The starting design was a nanobody directed at an acyl-CoA thioester hydrolase from Pseudomonadota.

Target sequence: METLKAVAHPWLCDAMGHMNVRFYTAFFDDASSFFVGGLGGGVDQLADAHLGWADVRHVVEFREEIRSGGLLRVCTRVIKVGRTSLTFQHELTGPCGNLHATMEVVSVMFDLEKRQAVPLPDTIRTAAEHLLSQQVD

Starting nanobody sequence: QVQLVETGGGLVQAGGSLRLSCATSGFSVSNYAMGWYRQAPGKERELVASIYAFGLTFYADSVKGRFTISRDNAKNTISLEMNSLKPDDTAVYYCNILRVSTSRSDNWGQGTQVTVSS

Co-folded model of the target and the binder:
């Protein structure tokens, strides 16, 4: 699932003309927001239930530097659907499909009033499980 | 500000068809999971169809095979094609972003009445 398109603007780059690592994470965070929103778990969709996502783990791997002006996309796939958590992976690629970086995310559905983890809502679970069943590898 | 305007309801005989439309503003339908809901008198609002940002559709068992949800990103609209209508489909129909709770939201449109006569 494509979750972001971006440009490595010069102001995102260091003196060597390579994108600073903080902006890889910024793009992955944006992609996470689009991904969970697409599953029915965006901020507006959770508001009345007083629920939110709590990221508990990020694993970032850097493969190839991004040069200034590079065109970028993020694709996201489901890794695991837990009782209260969702694990998903982002892949940041260039226009020829070359892999620049990945981030694996573990995020927990959280009751903001009770301050505890709760089961994934059925609408989100159903969508995430469907995506997982459609993925090979 | 988010606005939702449902149209296309009416009176139809059993076995007939209707096509509902939902005009949205204040957000892009391409970025959200969207749903059609219905509420019969004295009953709770129930989800009948949903469409996710990545194209997956879901249907309640009571309407599966008869209803089709679709999205037009260019027009920022969601549609519900209803075929083989039954008297039990009589309700006010609403569209919204897909909610995890339907009981306490004040951000619903006026809905559109569908009445199916036998």
């Amino acid at each position: 699932m494509e979750t972001l398109k971006a440009v490595a603007h010069p102001w995102l780059c260091d003196a060597m003309g390579h994108m600073n690592v903080r902006f890889y994470t910024a793009f992955f965070d944006d992609a996470s927001s689009f991904f969970v929103g697409g599953l029915g778990g965006g901020v507006d969709q959770l508001a009345d239930a007083h629920l939110g996502w709590a990221d508990v783990r990020h694993v970032v791997e850097f493969r190839e530097e991004i040069r200034s002006g590079g065109l970028l996309r993020v694709c996201t796939r489901v890794i695991k659907v837990g009782r209260t958590s969702l694990t998903f992976q982002h892949e940041l690629t260039g226009p020829c499909g070359n892999l620049h970086a990945t981030m694996e995310v573990v995020s927990v559905m959280f009751d903001l009033e009770k301050r505890q983890a709760v089961p994934l809502p059925d609408t989100i679970r159903t969508a995430a499980e469907h995506l997982l069943s459609q993925q090979v590898d | 500000q988010v606005q939702l305007v449902e149209t296309g309801g009416g009176l139809v005989q059993a076995g007939g068809s209707l096509r509902l439309s939902c005009a949205t503003s204040g957000f892009s339908v391409s970025n959200y999971a969207m749903g059609w809901y219905r509420q019969a008198p004295g009953k709770e609002r129930e989800l009948v169809a949903s469409i996710y940002a990545f194209g997956l559709t879901f249907y309640a068992d009571s309407v599966k095979g008869r209803f089709t949800i679709s999205r037009d990103n260019a027009k920022n609209t969601i549609s519900l094609e209803m075929n083989s209508l039954k008297p039990d489909d009589t309700a006010v129909y609403y569209c919204n972003i897909l909610r995890v709770s339907t009981s306490r939201s004040d951000n619903w449109g006026q809905g559109t009445q569908v009445t199916v006569s036998s």

All structures and binding changes described here were computed, not observed in experiments. Residues are numbered sequentially along each chain, without an antibody numbering scheme.

The nanobody sat against a largely helical surface, using its three binding loops (CDRs). In CDR1, Asn31 lay against target Phe34, and the Ala33 backbone hydrogen-bonded to target Gln45. In CDR2, Tyr52 and Phe54 covered a hydrophobic patch formed by target Met1, Leu39, Ala127 and Leu131. CDR3 residues 97 to 100 ran along target Asp44, Gln45, Leu46, Pro121 and Thr123. Each design was made from, and compared with, the best one so far, called the baseline.

## Design 1

Binder valine 100, which rested on target Leu46 and Pro121, was changed to phenylalanine. Predicted affinity decreased relative to the baseline, and the edit was dropped. The ring kept both partners and also reached target Gly40, Gln45 and Ile124. These broader contacts did not explain the decline.

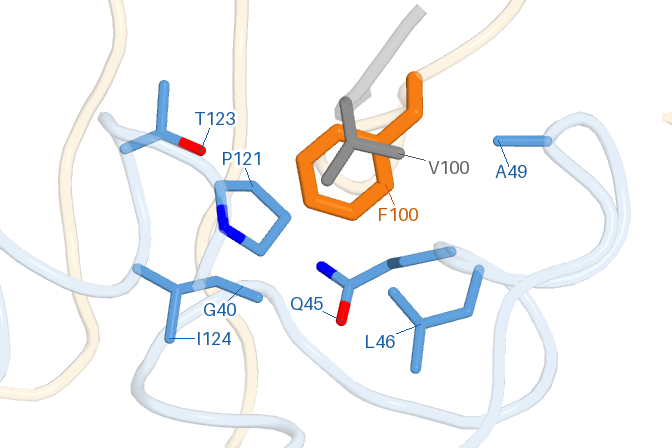
Valine 100 to phenylalanine, with the old side chain in gray, the new one in orange and target residues, including Leu46, Pro121 and Ile124, in blue. Only one of the repeated predictions is pictured each time, with dashes for its possible hydrogen bonds; the text counts only contacts that most of the models share.

## Design 2

The binder edits were alanine 33 to aspartate and phenylalanine 54 to isoleucine. The alanine backbone had bonded to target Gln45, and the ring had contacted target Met1, Leu39 and Leu131. Once both were introduced, the modelled interaction weakened sharply, and neither was kept. The binder could not be placed reliably. A poorly accommodated charge or a branched substitute for the flat ring could have been responsible.

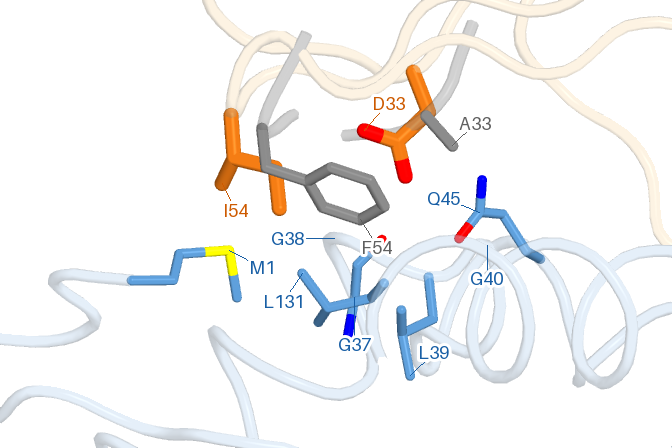
Alanine 33 to aspartate and phenylalanine 54 to isoleucine, with target Met1, Leu39, Gln45 and Leu131.

## Design 3

Binder tyrosine 52 was changed to histidine and serine 105 to aspartate. The tyrosine had lain against target Leu39 and Ala127 and hydrogen-bonded to the Thr123 backbone, while the serine only grazed target Asp48. The resulting complex was predicted to be far less stable, so the baseline stood. No dependable binding geometry emerged. Histidine may have been too short to replace the tyrosine, or aspartate may have repelled target Asp48.

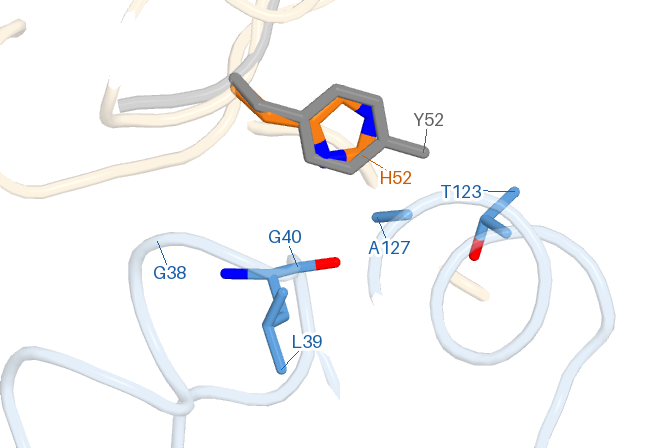
Tyrosine 52 to histidine, with target Leu39, Thr123 and Ala127.

## Design 4

This design changed binder phenylalanine 54 to leucine and leucine 98 to valine. The ring had covered target Met1, Leu39 and Leu131, while residue 98 touched target Thr123 and bonded through its backbone to Gln45. Following these edits, computed binding was greatly reduced, and both were discarded. The binder's position was too uncertain to assign contacts or to blame either smaller side chain.

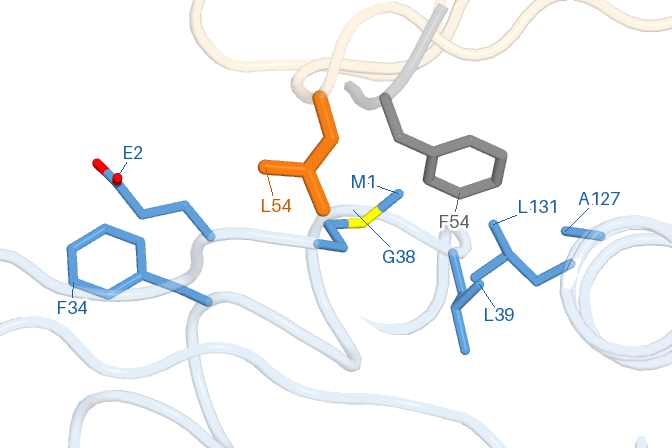
Phenylalanine 54 to leucine, with target Met1, Leu39 and Leu131.

## Design 5

Binder asparagine 31, beside target Phe34, was changed to arginine, and leucine 56, against target His130, to serine. The pair was predicted to make binding neither appreciably tighter nor looser and was not retained. Binder Arg31 stayed on target Phe34. Target His130 gained a hydrogen bond from binder Ser56 and contact with binder Phe58, perhaps offsetting the lost leucine.

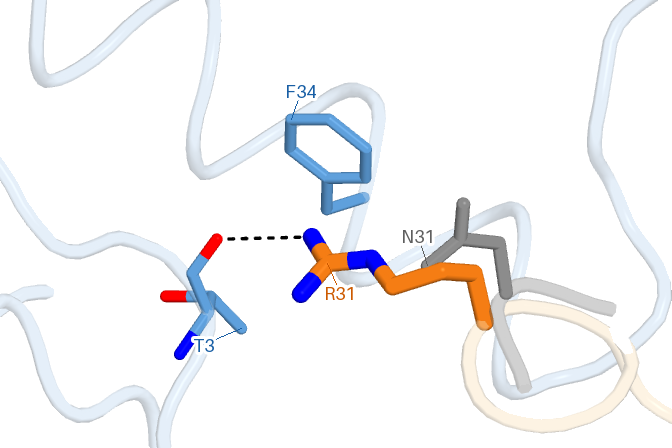
Asparagine 31 to arginine, near target Thr3 and Phe34.

## Design 6

The binder edits were alanine 53 to histidine and serine 105 to arginine. The alanine had sat against target Gly38, and the serine had brushed target Asp48. Predicted affinity fell, leaving the baseline in place. The histidine added contact with target Met1, but the arginine found no lasting partner, and CDR1 lost its Phe34 contact and Gln45 hydrogen bond on the target. Extra bulk at position 53 may have displaced the neighboring loop, although that edit was not isolated.

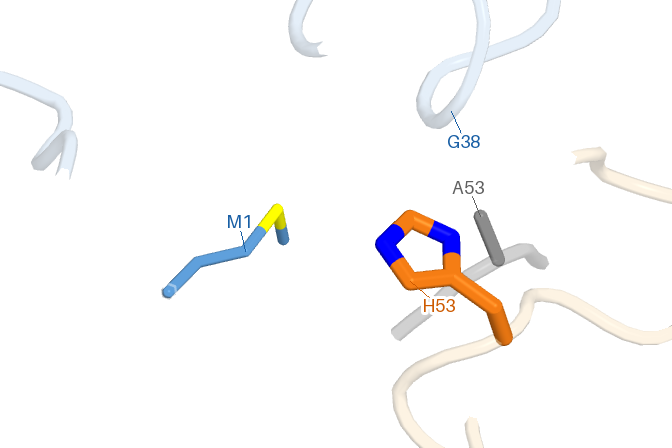
Alanine 53 to histidine, beside target Met1 and Gly38.

## Design 7

Binder alanine 33, whose backbone bonded to target Gln45, was changed to glycine. With this edit the modelled interaction weakened, and alanine was retained. Glycine lost the hydrogen bond and only skimmed target Gly37 and Gln45. Because glycine allows more backbone conformations, the alanine may have helped hold the loop in position.

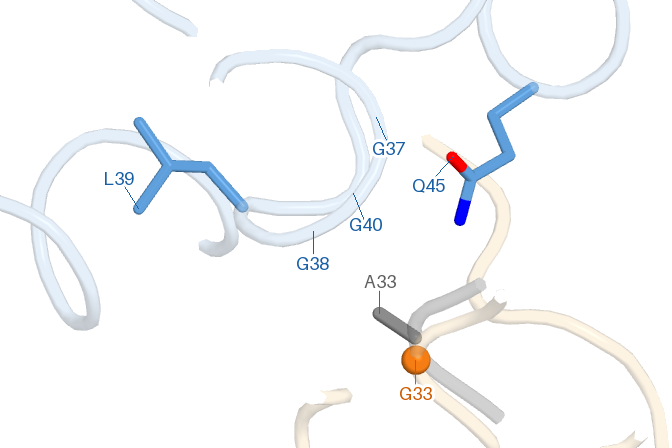
Alanine 33 to glycine, with target Gly37 and Gln45.

## Design 8

Binder tyrosine 32 was changed to asparagine and phenylalanine 54 to leucine. The tyrosine had lightly touched target Gly37, Asp44 and Gln45, and the phenylalanine had engaged target Met1, Leu39 and Leu131. The complex was computed to be about equally stable, and the baseline was unchanged. The leucine settled on target Met1 and Gly38, while binder Leu56 took over target Leu131. Such repacking may have balanced losses elsewhere, suggesting that position 54 did not strictly need a ring.

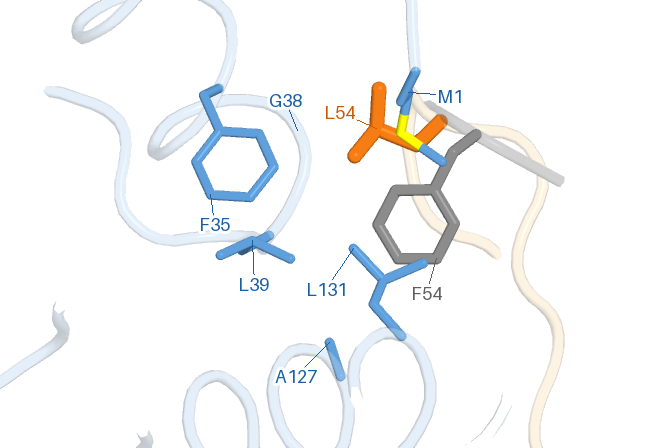
Phenylalanine 54 to leucine, among target Met1, Gly38, Leu39 and Leu131.

## Design 9

Binder asparagine 31, in contact with target Phe34, was changed to isoleucine. Predicted binding was essentially unaltered, and the edit was set aside. Isoleucine met the same target ring, so a more hydrophobic side chain apparently offered little here.

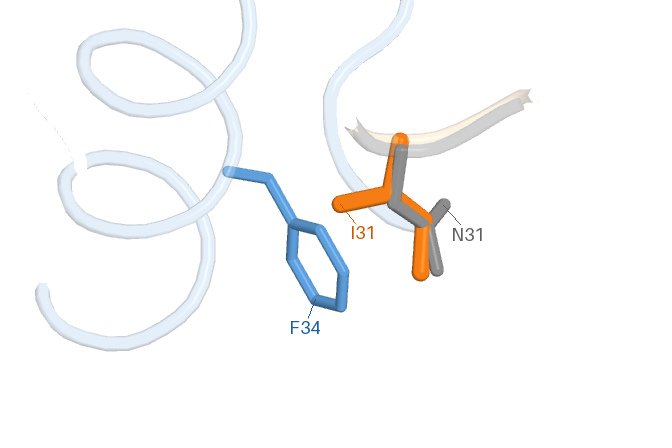
Asparagine 31 to isoleucine, next to target Phe34.

## Design 10

This design combined binder alanine 33 to glycine with tyrosine 52 to histidine. The original residues had hydrogen-bonded to target Gln45 and Thr123, respectively, and the tyrosine also covered target Leu39 and Ala127. The edits gave a much looser binder in the prediction and were rejected. No reliable arrangement was found. The drop exceeded that for the glycine alone, suggesting that replacing the tyrosine added to the damage.

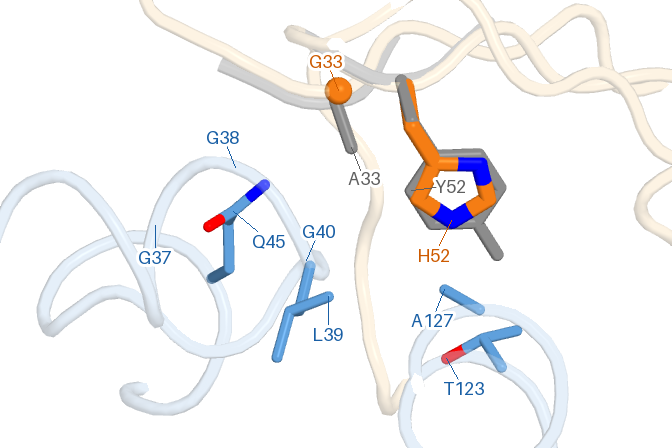
Alanine 33 to glycine and tyrosine 52 to histidine, with target Leu39, Gln45, Thr123 and Ala127.

## Design 11

Binder valine 100 was changed to phenylalanine and threonine 102 to serine. The valine had contacted target Leu46 and Pro121, whereas the threonine had no consistent partner. Predicted affinity increased, and this design became the baseline.

The ring lay among target Gln45, Leu46, Ala49, Pro121 and Ile124. The serine touched target Ala49 and hydrogen-bonded to its backbone, and binder Arg104 formed a backbone-to-backbone bond with target Asp48. Some contacts disappeared, including the bond from binder Ala33 to target Gln45. Since the phenylalanine alone had been unfavorable, the unbranched serine may have let CDR3 settle around the larger ring.

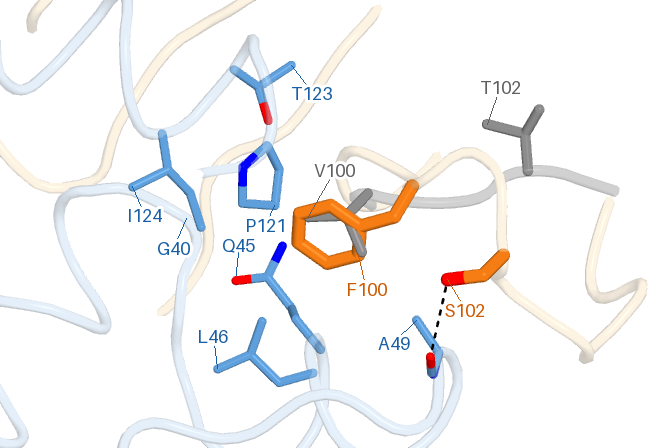
Valine 100 to phenylalanine and threonine 102 to serine, with target Leu46, Ala49, Pro121 and Ile124.

## Design 12

Binder alanine 33, now only brushing target Gly40 and Gln45, was changed to glycine. The edit lowered the binder's predicted affinity for the target and was not kept. Glycine remained marginally in touch with target Gln45, while binder Phe54 lost target Leu39 and Leu131. Alanine thus seemed to matter even without its hydrogen bond, possibly by supporting the neighboring CDR2.

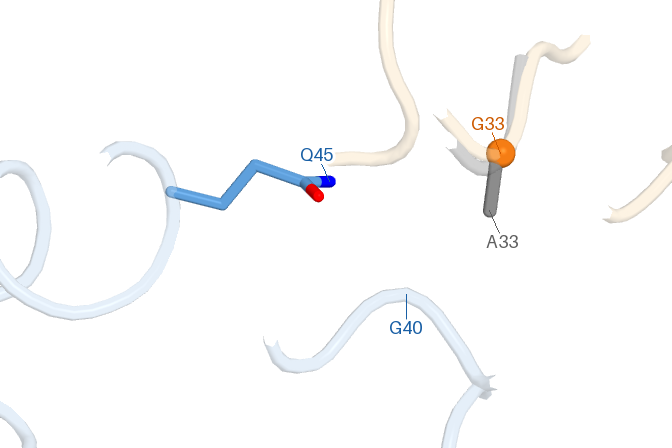
Alanine 33 to glycine, near target Gly40 and Gln45.

## Design 13

The binder edits were asparagine 31 to serine and serine 103 to threonine. Both positions had made only glancing contact, the first with target Gly37 and the second with target Asp48 and Ala49. The modelled interaction persisted at about the same strength, so the baseline stood. Residue 31 now had no regular partner and residue 103 stayed peripheral, consistent with minor roles for both.

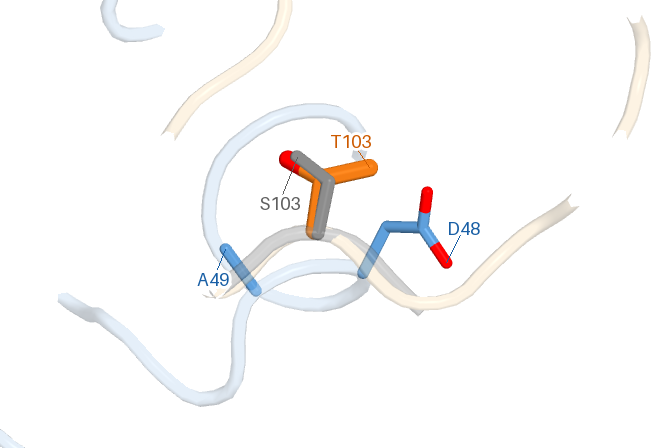
Serine 103 to threonine, beside target Asp48 and Ala49.

## Design 14

Binder isoleucine 97, which leaned on target Gln45, was changed to serine. The complex was predicted to be about as stable as before, and isoleucine was retained. Serine still reached target Gln45. Binder Arg99 gained a salt bridge with target Asp48 and binder Ala53 a backbone bond with target Gly38, while binder Phe58 left target Ala127. The polar gains may have offset reduced hydrophobic packing.

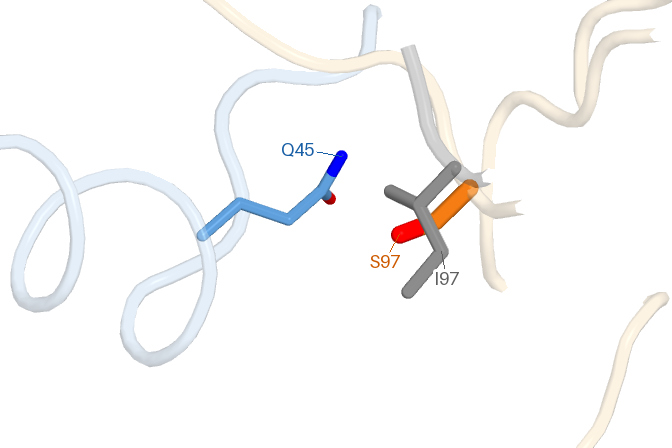
Isoleucine 97 to serine, with target Gln45.

## Design 15

Binder tyrosine 52 was changed to serine and leucine 56 to valine. The tyrosine had engaged target Leu39, Thr123 and Ala127, and the leucine target His130 and Leu131. Following the edits, computed binding was reduced, and the pair was dropped. Serine scarcely reached the target and made no bond to its Thr123, while valine rested on target Ala127 and His130. Losing the tyrosine's ring and far-reaching hydroxyl was the likelier cause, though the edits were not separated.

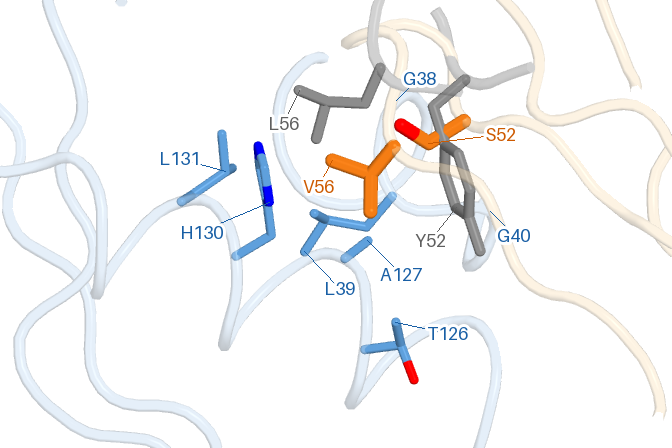
Tyrosine 52 to serine and leucine 56 to valine, with target Leu39, Ala127, His130 and Leu131.

## Design 16

This design changed binder asparagine 31 to serine and phenylalanine 58 to leucine. The asparagine had grazed target Gly37, and the ring had lain along target Thr126, Ala127 and His130. The edits were predicted to make a tighter binder, and both entered the baseline. Leucine kept target Thr126 and His130, while serine had no stable contact. Leucine may have fitted this helix better, but no added contact explained the gain, and neither edit was tested alone.

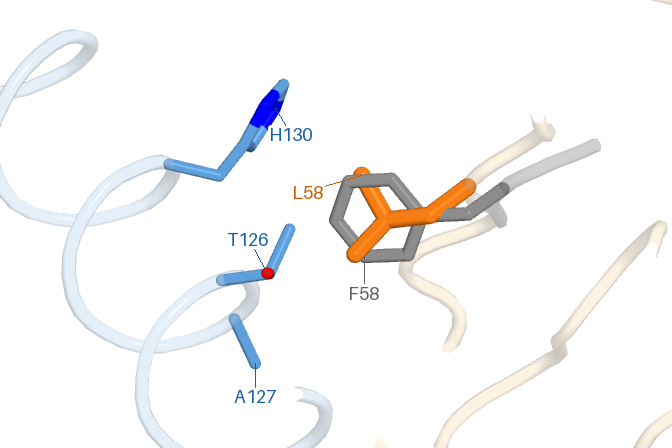
Phenylalanine 58 to leucine, with target Thr126, Ala127 and His130.

## Design 17

Binder tyrosine 32 was changed to phenylalanine and leucine 56 to valine. The tyrosine had only skimmed target Asp44 and Gln45, while the leucine contacted target Ala127 and His130. Predicted affinity rose, and both edits were carried forward. The phenylalanine pressed against target Asp44 and Gln45, the valine kept target His130, and binder Ala33 regained its bond to target Gln45. Removing the hydroxyl may have let CDR1 sit closer, although the smaller valine could also have contributed.

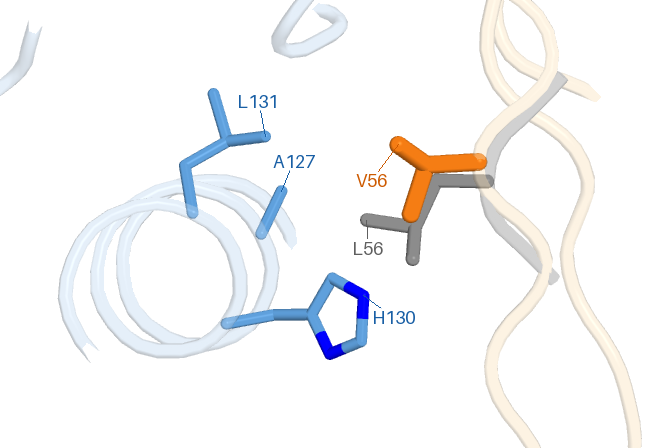
Leucine 56 to valine, with target Ala127, His130 and Leu131.

## Design 18

Binder alanine 53, by now in only faint contact with target Gly38, was changed to glycine. Once the edit was introduced, the modelled interaction strengthened, and it was kept. The glycine formed a backbone-to-backbone hydrogen bond with target Gly38. Binder Tyr52, Phe54 and Val56 gained packing against target Thr123, Thr3 and Leu131, respectively. Removing the methyl group probably gave CDR2 the room or flexibility to approach more closely.

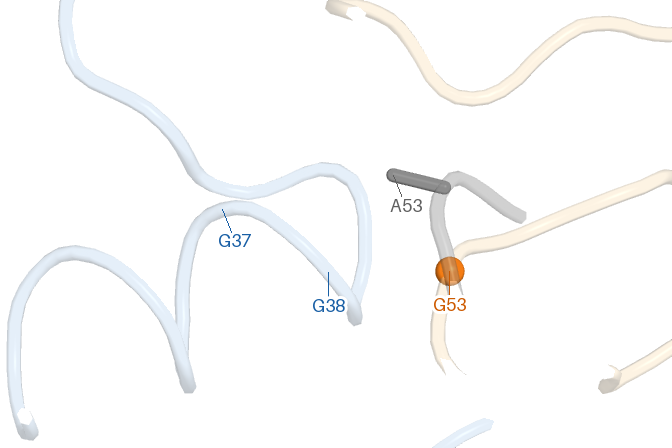
Alanine 53 to glycine, beside target Gly37 and Gly38.

## The final design and what the target favored

Design 18 was the best overall, with predicted binding far stronger than at the start.

Final nanobody sequence: QVQLVETGGGLVQAGGSLRLSCATSGFSVSSFAMGWYRQAPGKERELVASIYGFGVTLYADSVKGRFTISRDNAKNTISLEMNSLKPDDTAVYYCNILRFSSSRSDNWGQGTQVTVSS

It carried asparagine 31 to serine, tyrosine 32 to phenylalanine, alanine 53 to glycine, leucine 56 to valine, phenylalanine 58 to leucine, valine 100 to phenylalanine and threonine 102 to serine. Its interface was modelled with confidence.

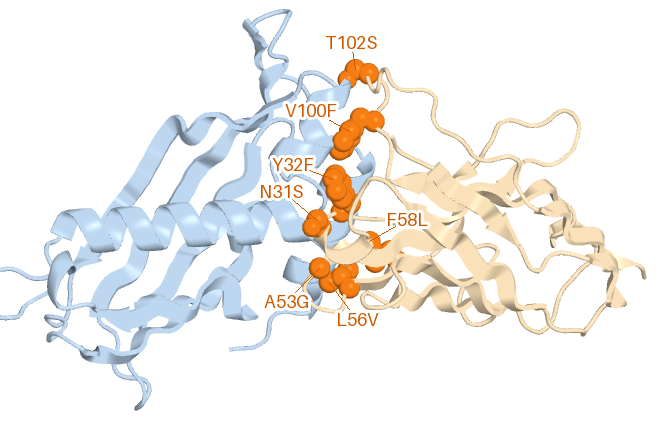
The final complex, with the target in pale blue, the binder in pale orange and side chains that differ from the start as orange spheres.

The predictions favored a close-fitting, largely hydrophobic CDR2. Tyrosine at binder position 52 supplied both a ring for target Leu39 and Ala127 and a hydrogen bond to the Thr123 backbone. Glycine suited position 53, against target Gly38, and a large nonpolar side chain suited 54, near target Met1 and Phe35. Valine at 56 and leucine at 58, each adopted alongside another edit, lined the target helix bearing His130.

Around target Gln45, the favored arrangement combined packing by binder Phe32 with backbone hydrogen bonds from binder Ala33 and Leu98. In CDR3, phenylalanine at 100 suited the nonpolar patch of target Leu46, Pro121 and Ile124 when paired with serine at 102. Polar contacts completed the interface: binder Arg104 and Ser105 hydrogen-bonded to target Asp48, and the arginine also bonded to target His50 and formed a salt bridge with target Glu113.

Binder positions 31, 97 and 103 tolerated the substitutions tried. The predictions argued against glycine at 33, against phenylalanine at 100 with threonine still at 102 and, on the evidence of paired edits, against bulk at 53 or any shortening of Tyr52.